Student: What is the target, and where does the binder sit on it?

Tutor: It is the protein component of ribonuclease P from Stomatobaculum, part of the enzyme that trims precursor tRNAs. The binder, an antibody Fv, covers a site where helices, strands and loops present many charged side chains alongside aromatic and aliphatic ones. All structures and binding effects here are computed predictions, not laboratory measurements.

Student: Each chain is numbered sequentially, without an antibody numbering scheme. The target is: MRRFPSIKDNCEFRQIYESGGTRADRNLVLYLCFRPAGDSRIGISASKKIGNSVVRHRVTRVLREIFRLHRHAFTSPCDLIFVVRKDGAKQDYRTLEASFLKLCRAQGILEEARC

The starting design is: VH: EVQLVQSGAEVKKPGESLKISCKGSGYNIDDASIGWVRQMPGKGLEWMGMIYPSSSKTYYSEKFKVQVTISADKSISTAYLQWSSLKASDTAMYYCARSEPDELWALDYWGQGTLVTVSS VL: DIVMTQTPLSLSVTPGQPASISCRSSQSDPDNNGAYFLHWYLQKPGQSPQLLIYELSDRASGVPDRFSGSGSGTDFTLKISRVEAEDVGVYYCMQSVERPFTFGQGTKVEIK

Modelled complex:
Amino acid sequence: MRRFPSIKDNCEFRQIYESGGTRADRNLVLYLCFRPAGDSRIGISASKKIGNSVVRHRVTRVLREIFRLHRHAFTSPCDLIFVVRKDGAKQDYRTLEASFLKLCRAQGILEEARC
Amino acid sequence: EVQLVQSGAEVKKPGESLKISCKGSGYNIDDASIGWVRQMPGKGLEWMGMIYPSSSKTYYSEKFKVQVTISADKSISTAYLQWSSLKASDTAMYYCARSEPDELWALDYWGQGTLVTVSS
Amino acid sequence: DIVMTQTPLSLSVTPGQPASISCRSSQSDPDNNGAYFLHWYLQKPGQSPQLLIYELSDRASGVPDRFSGSGSGTDFTLKISRVEAEDVGVYYCMQSVERPFTFGQGTKVEIK
Repeated sequence: MRRFPSIKDNCEFRQIYESGGTRADRNLVLYLCFRPAGDSRIGISASKKIGNSVVRHRVTRVLREIFRLHRHAFTSPCDLIFVVRKDGAKQDYRTLEASFLKLCRAQGILEEARC
Repeated sequence: EVQLVQSGAEVKKPGESLKISCKGSGYNIDDASIGWVRQMPGKGLEWMGMIYPSSSKTYYSEKFKVQVTISADKSISTAYLQWSSLKASDTAMYYCARSEPDELWALDYWGQGTLVTVSS
Repeated sequence: DIVMTQTPLSLSVTPGQPASISCRSSQSDPDNNGAYFLHWYLQKPGQSPQLLIYELSDRASGVPDRFSGSGSGTDFTLKISRVEAEDVGVYYCMQSVERPFTFGQGTKVEIK
């Protein structure tokens, strides 16, 4: 499975938090900055307030997988930070995927869902 | 335990300069921002601005951006609020408070406040 | 700037009775995105403000469950199911949707 870019530097995280467009639901918060070029990148913030290390690693892994499956549908390259809220840490894959996609569409990097 | 300890009360005359401090402990200063909040006597809370000590990036409320300077020294985990020329209307209680993006910038810990009295 | 308007500005409550404080945002929010950027603070007499409710409805550590926050769109409410003597003080809502962050005017809660 191919690796994809992730945001790892604390300095890059802070710049996105400071300048990014923001959308939220009960599960997740999305901070987003557009990039001039290159691949989209994901960062995930799952603080100790949402659960123990098992809970945090699980939700991080789920969100990274959702990004991996959907990043090629993004209409523009961007840096995304997802902050996991307490309720989000409890949710299954499908629920987190729905929140992920909803917040991305609200930021204008995905087209509206098709039915 | 997270603590924000502010410098002591100040009594000043109009035209004097002043720099007050807010020292944080019990958390990683690189993870948080420090905001400044004014409370004039008998009045409500006013958000003045904030700083990320790690980057020195600052944001100001329009009302305050030419009246004060917000700065930080991350090496000693301290944020500052500074006036170059105080006015009597600057008489107020000044609070520092911490926030993080993980809590959507809620001001989760507050300093004890610094009373600034400017009398002519 | 986003203006936060609290009502009432003063509230006198018999101990054990409920209280309700309203906070309205001047920002249009058709997608209900900004609701989670709404926080409540309590300033007891002679004290610094303290975080009471964050992210619309989450109680801060040590806050009793008689406090609850709710709302959507531009309208938000803090409820105290049974007011106790220790609940006196001034309550503020604050939005963190965008900088500058802004507080409501405050609601003074007193015991009758």

What happens with VH D30L, in CDR-H1?

Tutor: It is predicted to be strongly advantageous, and this candidate becomes the working design. Like the aspartate, the leucine lies against the target's helical Arg14 and hydrogen bonds to it through its backbone. Nearby, VH Asp31 gains a salt bridge with that arginine, and VH Ser54 gains a hydrogen bond to target Glu18. Leucine may suit the arginine's hydrocarbon stem while leaving its charge to the neighbouring aspartate.

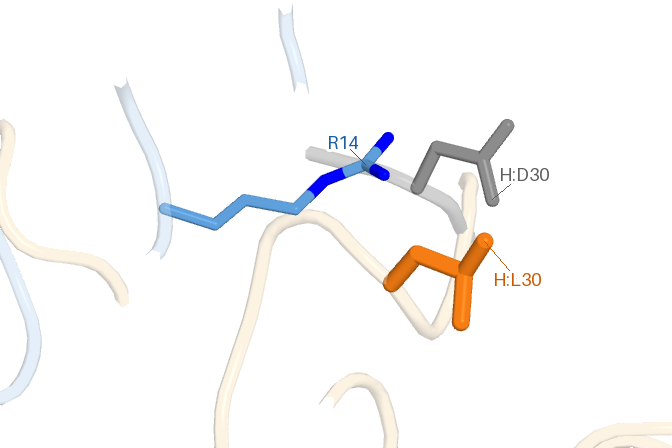
VH D30L is shown beside target Arg14, with the old side chain gray, the new one orange and the target blue. These views use one predicted model apiece and draw its polar contacts as dashes; the description keeps to bonds found in a majority of the models.

Student: And VH S54R, in CDR-H2?

Tutor: That swap is expected to hurt badly, so serine stays. The arginine gives up the hydrogen bond to target Glu18 and reaches target Asn10 instead. VH Leu30 loses its packing against target Arg14, and VH Trp105 its hydrogen bond to target Tyr31. A long, positive side chain probably fits poorly here.

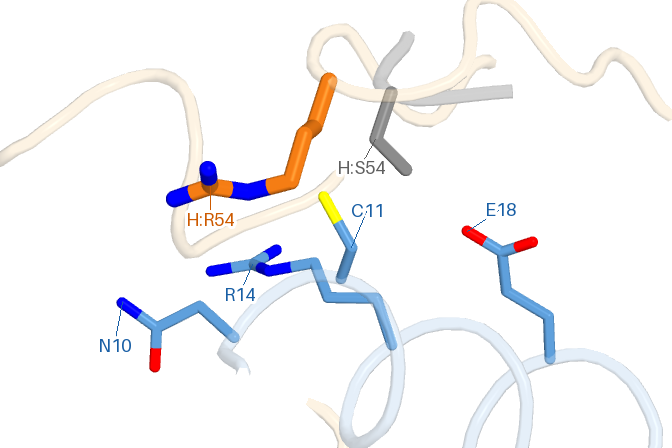
VH S54R is shown with target Asn10, Cys11, Arg14 and Glu18.

Student: What about VH P101Y, in CDR-H3?

Tutor: It is expected to help, and it joins the working design. Proline rests against target Tyr17 and Tyr31. Tyrosine keeps the contact with the former and the backbone hydrogen bond to the latter, while extending to target Arg14 and Glu18 and hydrogen bonding to the glutamate. Its broader reach plausibly outweighs the contacts that VH Ser54 and VH Trp105 lose.

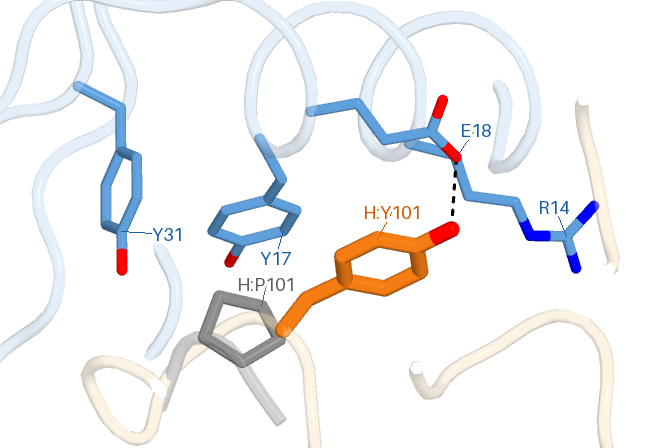
VH P101Y appears among target Arg14, Tyr17, Glu18 and Tyr31.

Student: How does VL S96T, in CDR-L3, fare?

Tutor: It is predicted to be tolerated, with essentially no change, and is not kept. Neither residue makes steady contact with the target. VH Ser54 regains its hydrogen bond to target Glu18, without evident benefit.

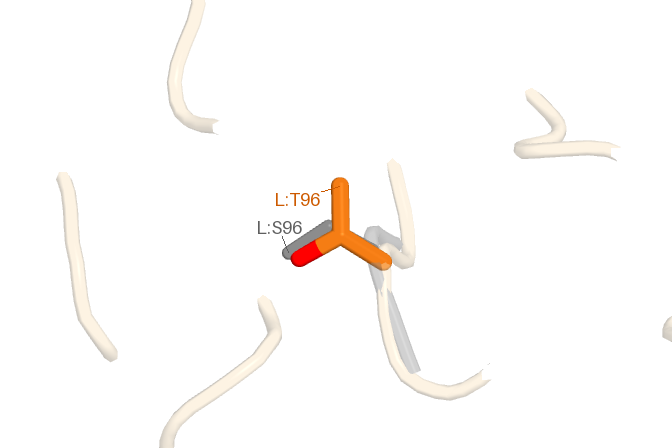
VL S96T is shown with no target residue close enough to draw.

Student: What does VH E100H do in CDR-H3?

Tutor: This swap is predicted to be advantageous and is carried forward. Glutamate only grazes target Lys49, and histidine has no lasting target contact, so the benefit is probably indirect. VH Tyr101 moves from target Arg14 and Glu18 onto the target's strand residues Tyr31 and Val83, while VH Asp102 gains a hydrogen bond to target Ser47. The loop may simply sit better this way.

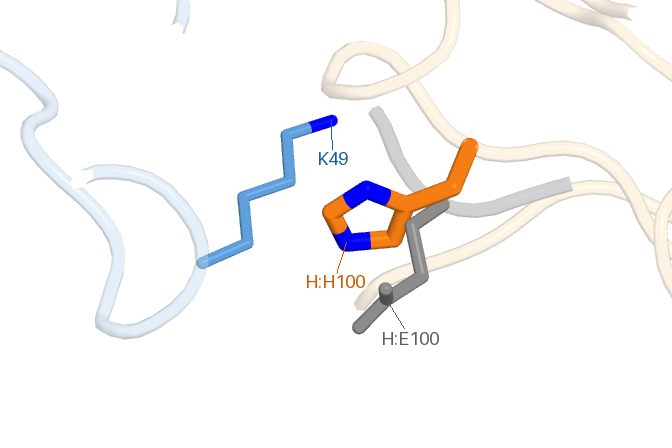
VH E100H is drawn with target Lys49.

Student: And VL N33R, in CDR-L1?

Tutor: It is predicted to be tolerated but no better, so asparagine stays. Asparagine leans on target Arg23 and hydrogen bonds to the backbone of target Ala24. Arginine keeps the packing, loses the bond and brings like charges together. Perhaps solvent exposure softens the repulsion.

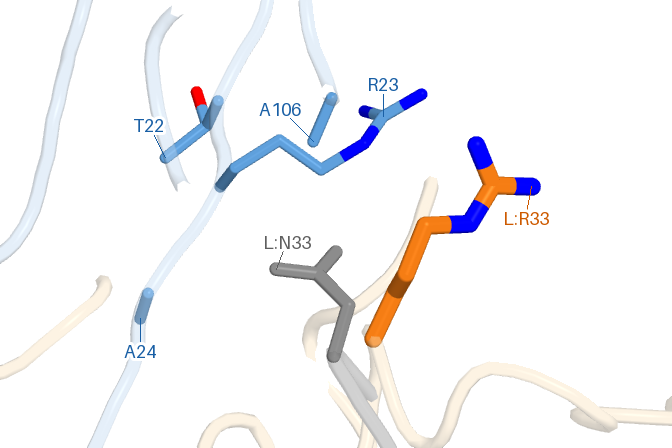
VL N33R is shown with target Thr22, Arg23, Ala24 and Ala106.

Student: What comes of VH S54Q?

Tutor: It is predicted to be severely damaging and is dropped. In the working design, serine now only brushes target Arg14 and Glu18. Glutamine presses against that arginine while VH Leu30 loses its packing there, and VL Asp58 loses its salt bridge with target Arg85. The larger side chain seems to make its contact at the expense of existing ones.

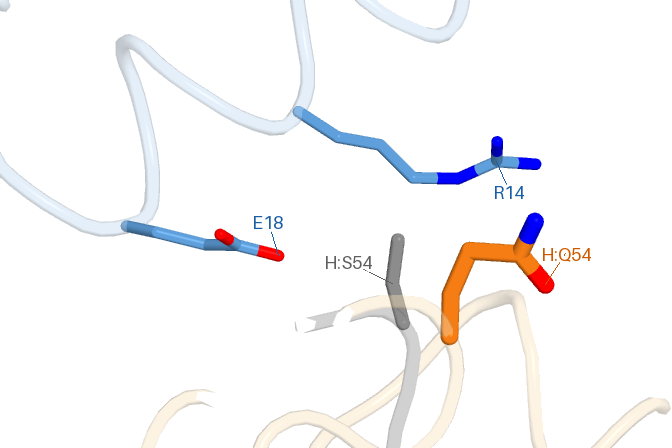
VH S54Q appears beside target Arg14 and Glu18.

Student: How about VL N33E?

Tutor: This candidate is expected neither to help nor to hurt, and is set aside. Glutamate trades the asparagine's contacts for packing against target Ala24 and a salt bridge with target Lys102. Elsewhere, VH Glu103 loses its salt bridge with target Lys49, so gains and losses may cancel.

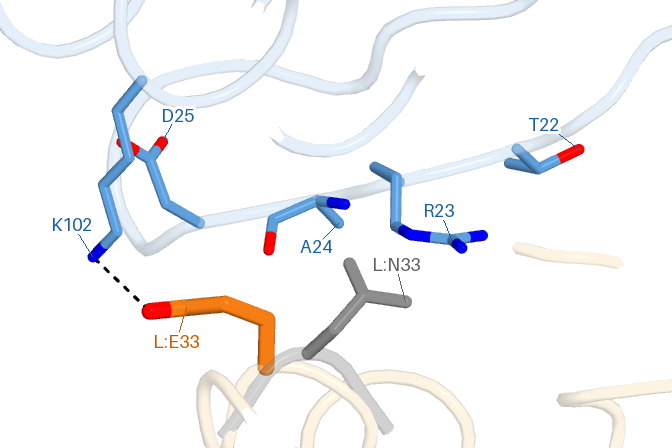
VL N33E is drawn with target Thr22, Arg23, Ala24, Asp25 and Lys102.

Student: And the shorter acid, VL N33D?

Tutor: It is predicted to be tolerated without gain, leaving the working design unchanged. Aspartate stays against target Arg23 and forms a salt bridge with it, but the hydrogen bond to target Ala24 goes, as does the bridge from VH Glu103 to target Lys49. Complementing the arginine's charge does about as well as repelling it.

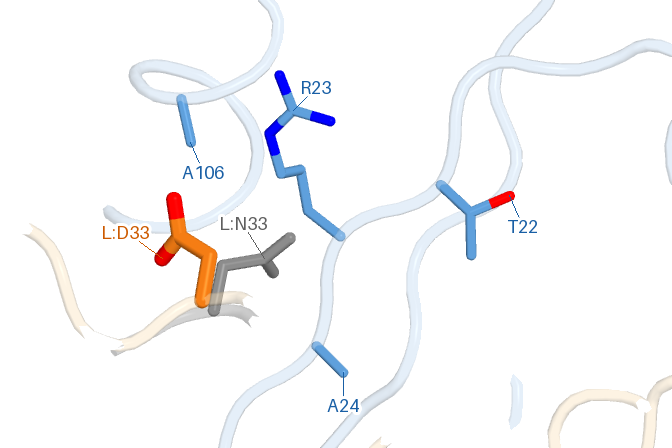
VL N33D is shown with target Thr22, Arg23, Ala24 and Ala106.

Student: What happens with VH Y101I?

Tutor: It is expected to hurt greatly, so tyrosine stays. Isoleucine still touches target Tyr17 and Tyr31, but loses the backbone hydrogen bond to the latter and the contact with target Val83. VH Leu30 and VH Asp31 also let go of target Arg14. A shorter, branched side chain apparently cannot fill the ring's place, however hydrophobic it is.

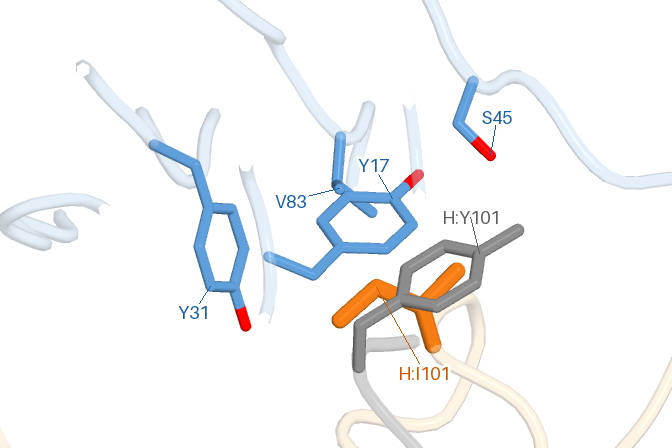
VH Y101I appears with target Tyr17, Tyr31, Ser45 and Val83.

Student: And VH Y101W?

Tutor: Tryptophan is predicted to be tolerated, about level with tyrosine, and is not adopted. It preserves the packing against target Tyr17, Tyr31 and Val83 and the backbone hydrogen bond, and also reaches target Ser45. VH Glu103 loses its bridge to target Lys49. Taken with proline and isoleucine, this suggests that a large aromatic ring is what matters here.

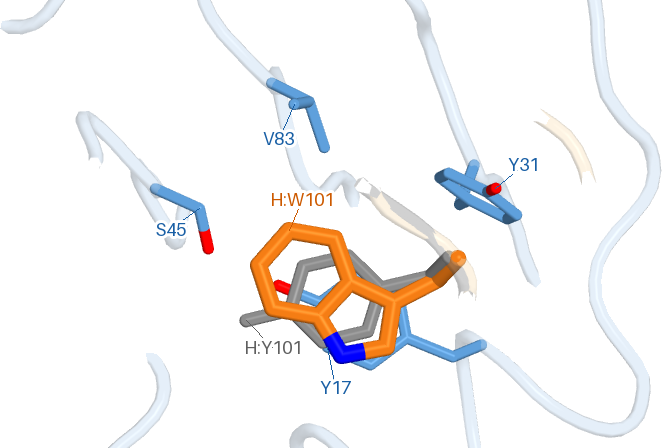
VH Y101W appears with target Tyr17, Tyr31, Ser45 and Val83.

Student: What about VH Y52R, in CDR-H2?

Tutor: That candidate is predicted to be highly damaging and is discarded. Tyrosine lies against target Glu18. Arginine forms a salt bridge with that glutamate, but also sits against the like charge of target Arg14. VH Ser55 loses its hydrogen bond to target Glu18, and VH Leu30 its packing against target Arg14. Losing the ring and disturbing these neighbours probably costs more than the bridge returns.

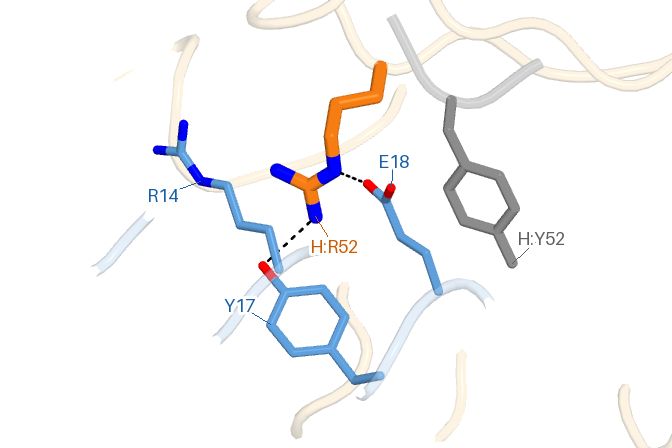
VH Y52R is drawn with target Arg14, Tyr17 and Glu18.

Student: How does VL N33V fare?

Tutor: It is predicted to be tolerated, with no real difference, so asparagine remains. Valine touches target Arg23, Lys102, Leu103 and Ala106, and bonds backbone to backbone with target Ala24. Meanwhile VH Asp102 loses hydrogen bonds to target Ser47 and Lys49, and VH Leu30 its packing against target Arg14. More local contact need not improve the whole interface.

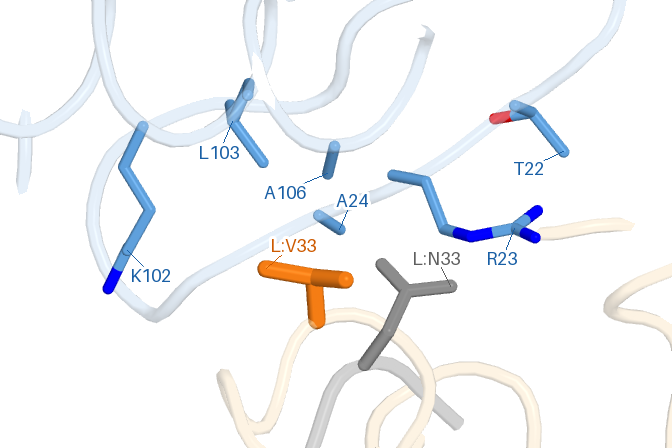
VL N33V is shown with target Thr22, Arg23, Ala24, Lys102, Leu103 and Ala106.

Student: What does VH S54V do?

Tutor: It is expected to hurt and is not kept. Serine's glancing contact gives way to no steady contact, and VL Arg99 loses its hydrogen bond to the backbone of target Glu18. The contacts explain little, but valine, glutamine and arginine are all bulkier than serine, which suggests that size matters.

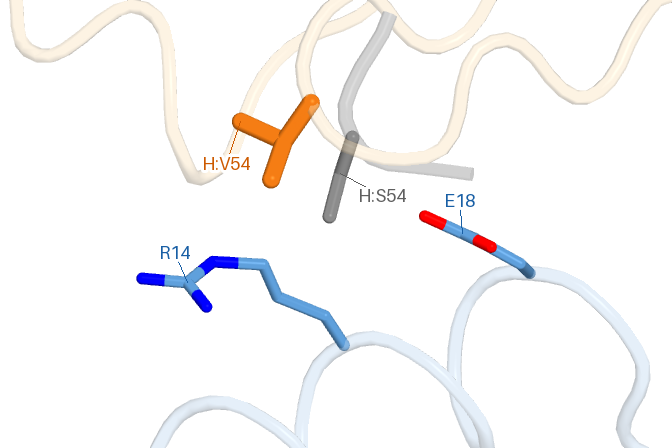
VH S54V appears with target Arg14 and Glu18.

Student: And VH Y52N?

Tutor: It is predicted to be very damaging, so tyrosine stays. Asparagine replaces the ring's packing against target Glu18 with a hydrogen bond, while VH Leu30 and VH Asp31 lose their hold on target Arg14. As with arginine here, a new polar contact fails to compensate, perhaps because the ring helps position the surrounding loops.

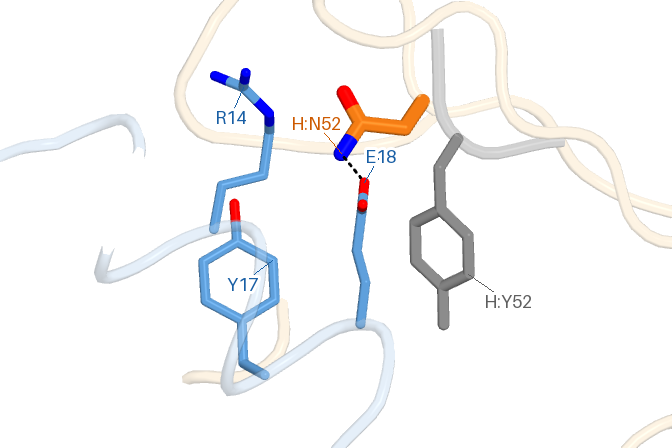
VH Y52N is drawn with target Arg14, Tyr17 and Glu18.

Student: Which design comes out best overall?

Tutor: The one combining VH D30L, VH P101Y and VH E100H. It is predicted to be far better than the start, and its interface is modelled with confidence. Its sequence is: VH: EVQLVQSGAEVKKPGESLKISCKGSGYNILDASIGWVRQMPGKGLEWMGMIYPSSSKTYYSEKFKVQVTISADKSISTAYLQWSSLKASDTAMYYCARSHYDELWALDYWGQGTLVTVSS VL: DIVMTQTPLSLSVTPGQPASISCRSSQSDPDNNGAYFLHWYLQKPGQSPQLLIYELSDRASGVPDRFSGSGSGTDFTLKISRVEAEDVGVYYCMQSVERPFTFGQGTKVEIK

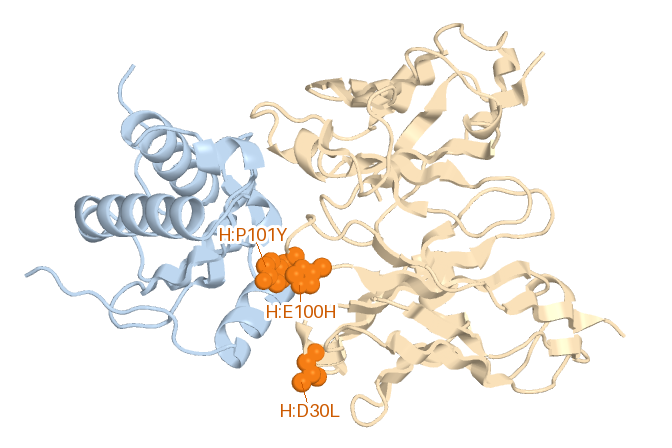
The whole final complex is shown with the target pale blue, the binder pale orange and the side chains that differ from the start as orange spheres.

Student: So what does this target want from a binder?

Tutor: The predictions favor tyrosine or tryptophan at VH position 101, against target Tyr17, Tyr31 and Val83, with histidine preferred over glutamate just before it. VH Leu104 and VH Trp105 extend this nonpolar contact. On the target's helix, they favor VH Leu30 and the acidic VH Asp31 at Arg14, the ring of VH Tyr52 and the hydroxyl of VH Ser55 at Glu18, and a small serine at VH position 54.

Elsewhere, VH Asp102 and VH Glu103 pair with target Lys49, VL Glu55 and VL Asp58 pair with target Arg85, and VL Tyr36 covers target Ala24 through Arg26, though no swap tests these directly. VL position 33 accepts positive, negative or nonpolar side chains without gain.

The predictions argue against bulk at VH position 54 and against removing the rings at VH positions 52 and 101. They also give no reason to value a new salt bridge or hydrogen bond for its own sake, especially when it unsettles the contacts around target Arg14.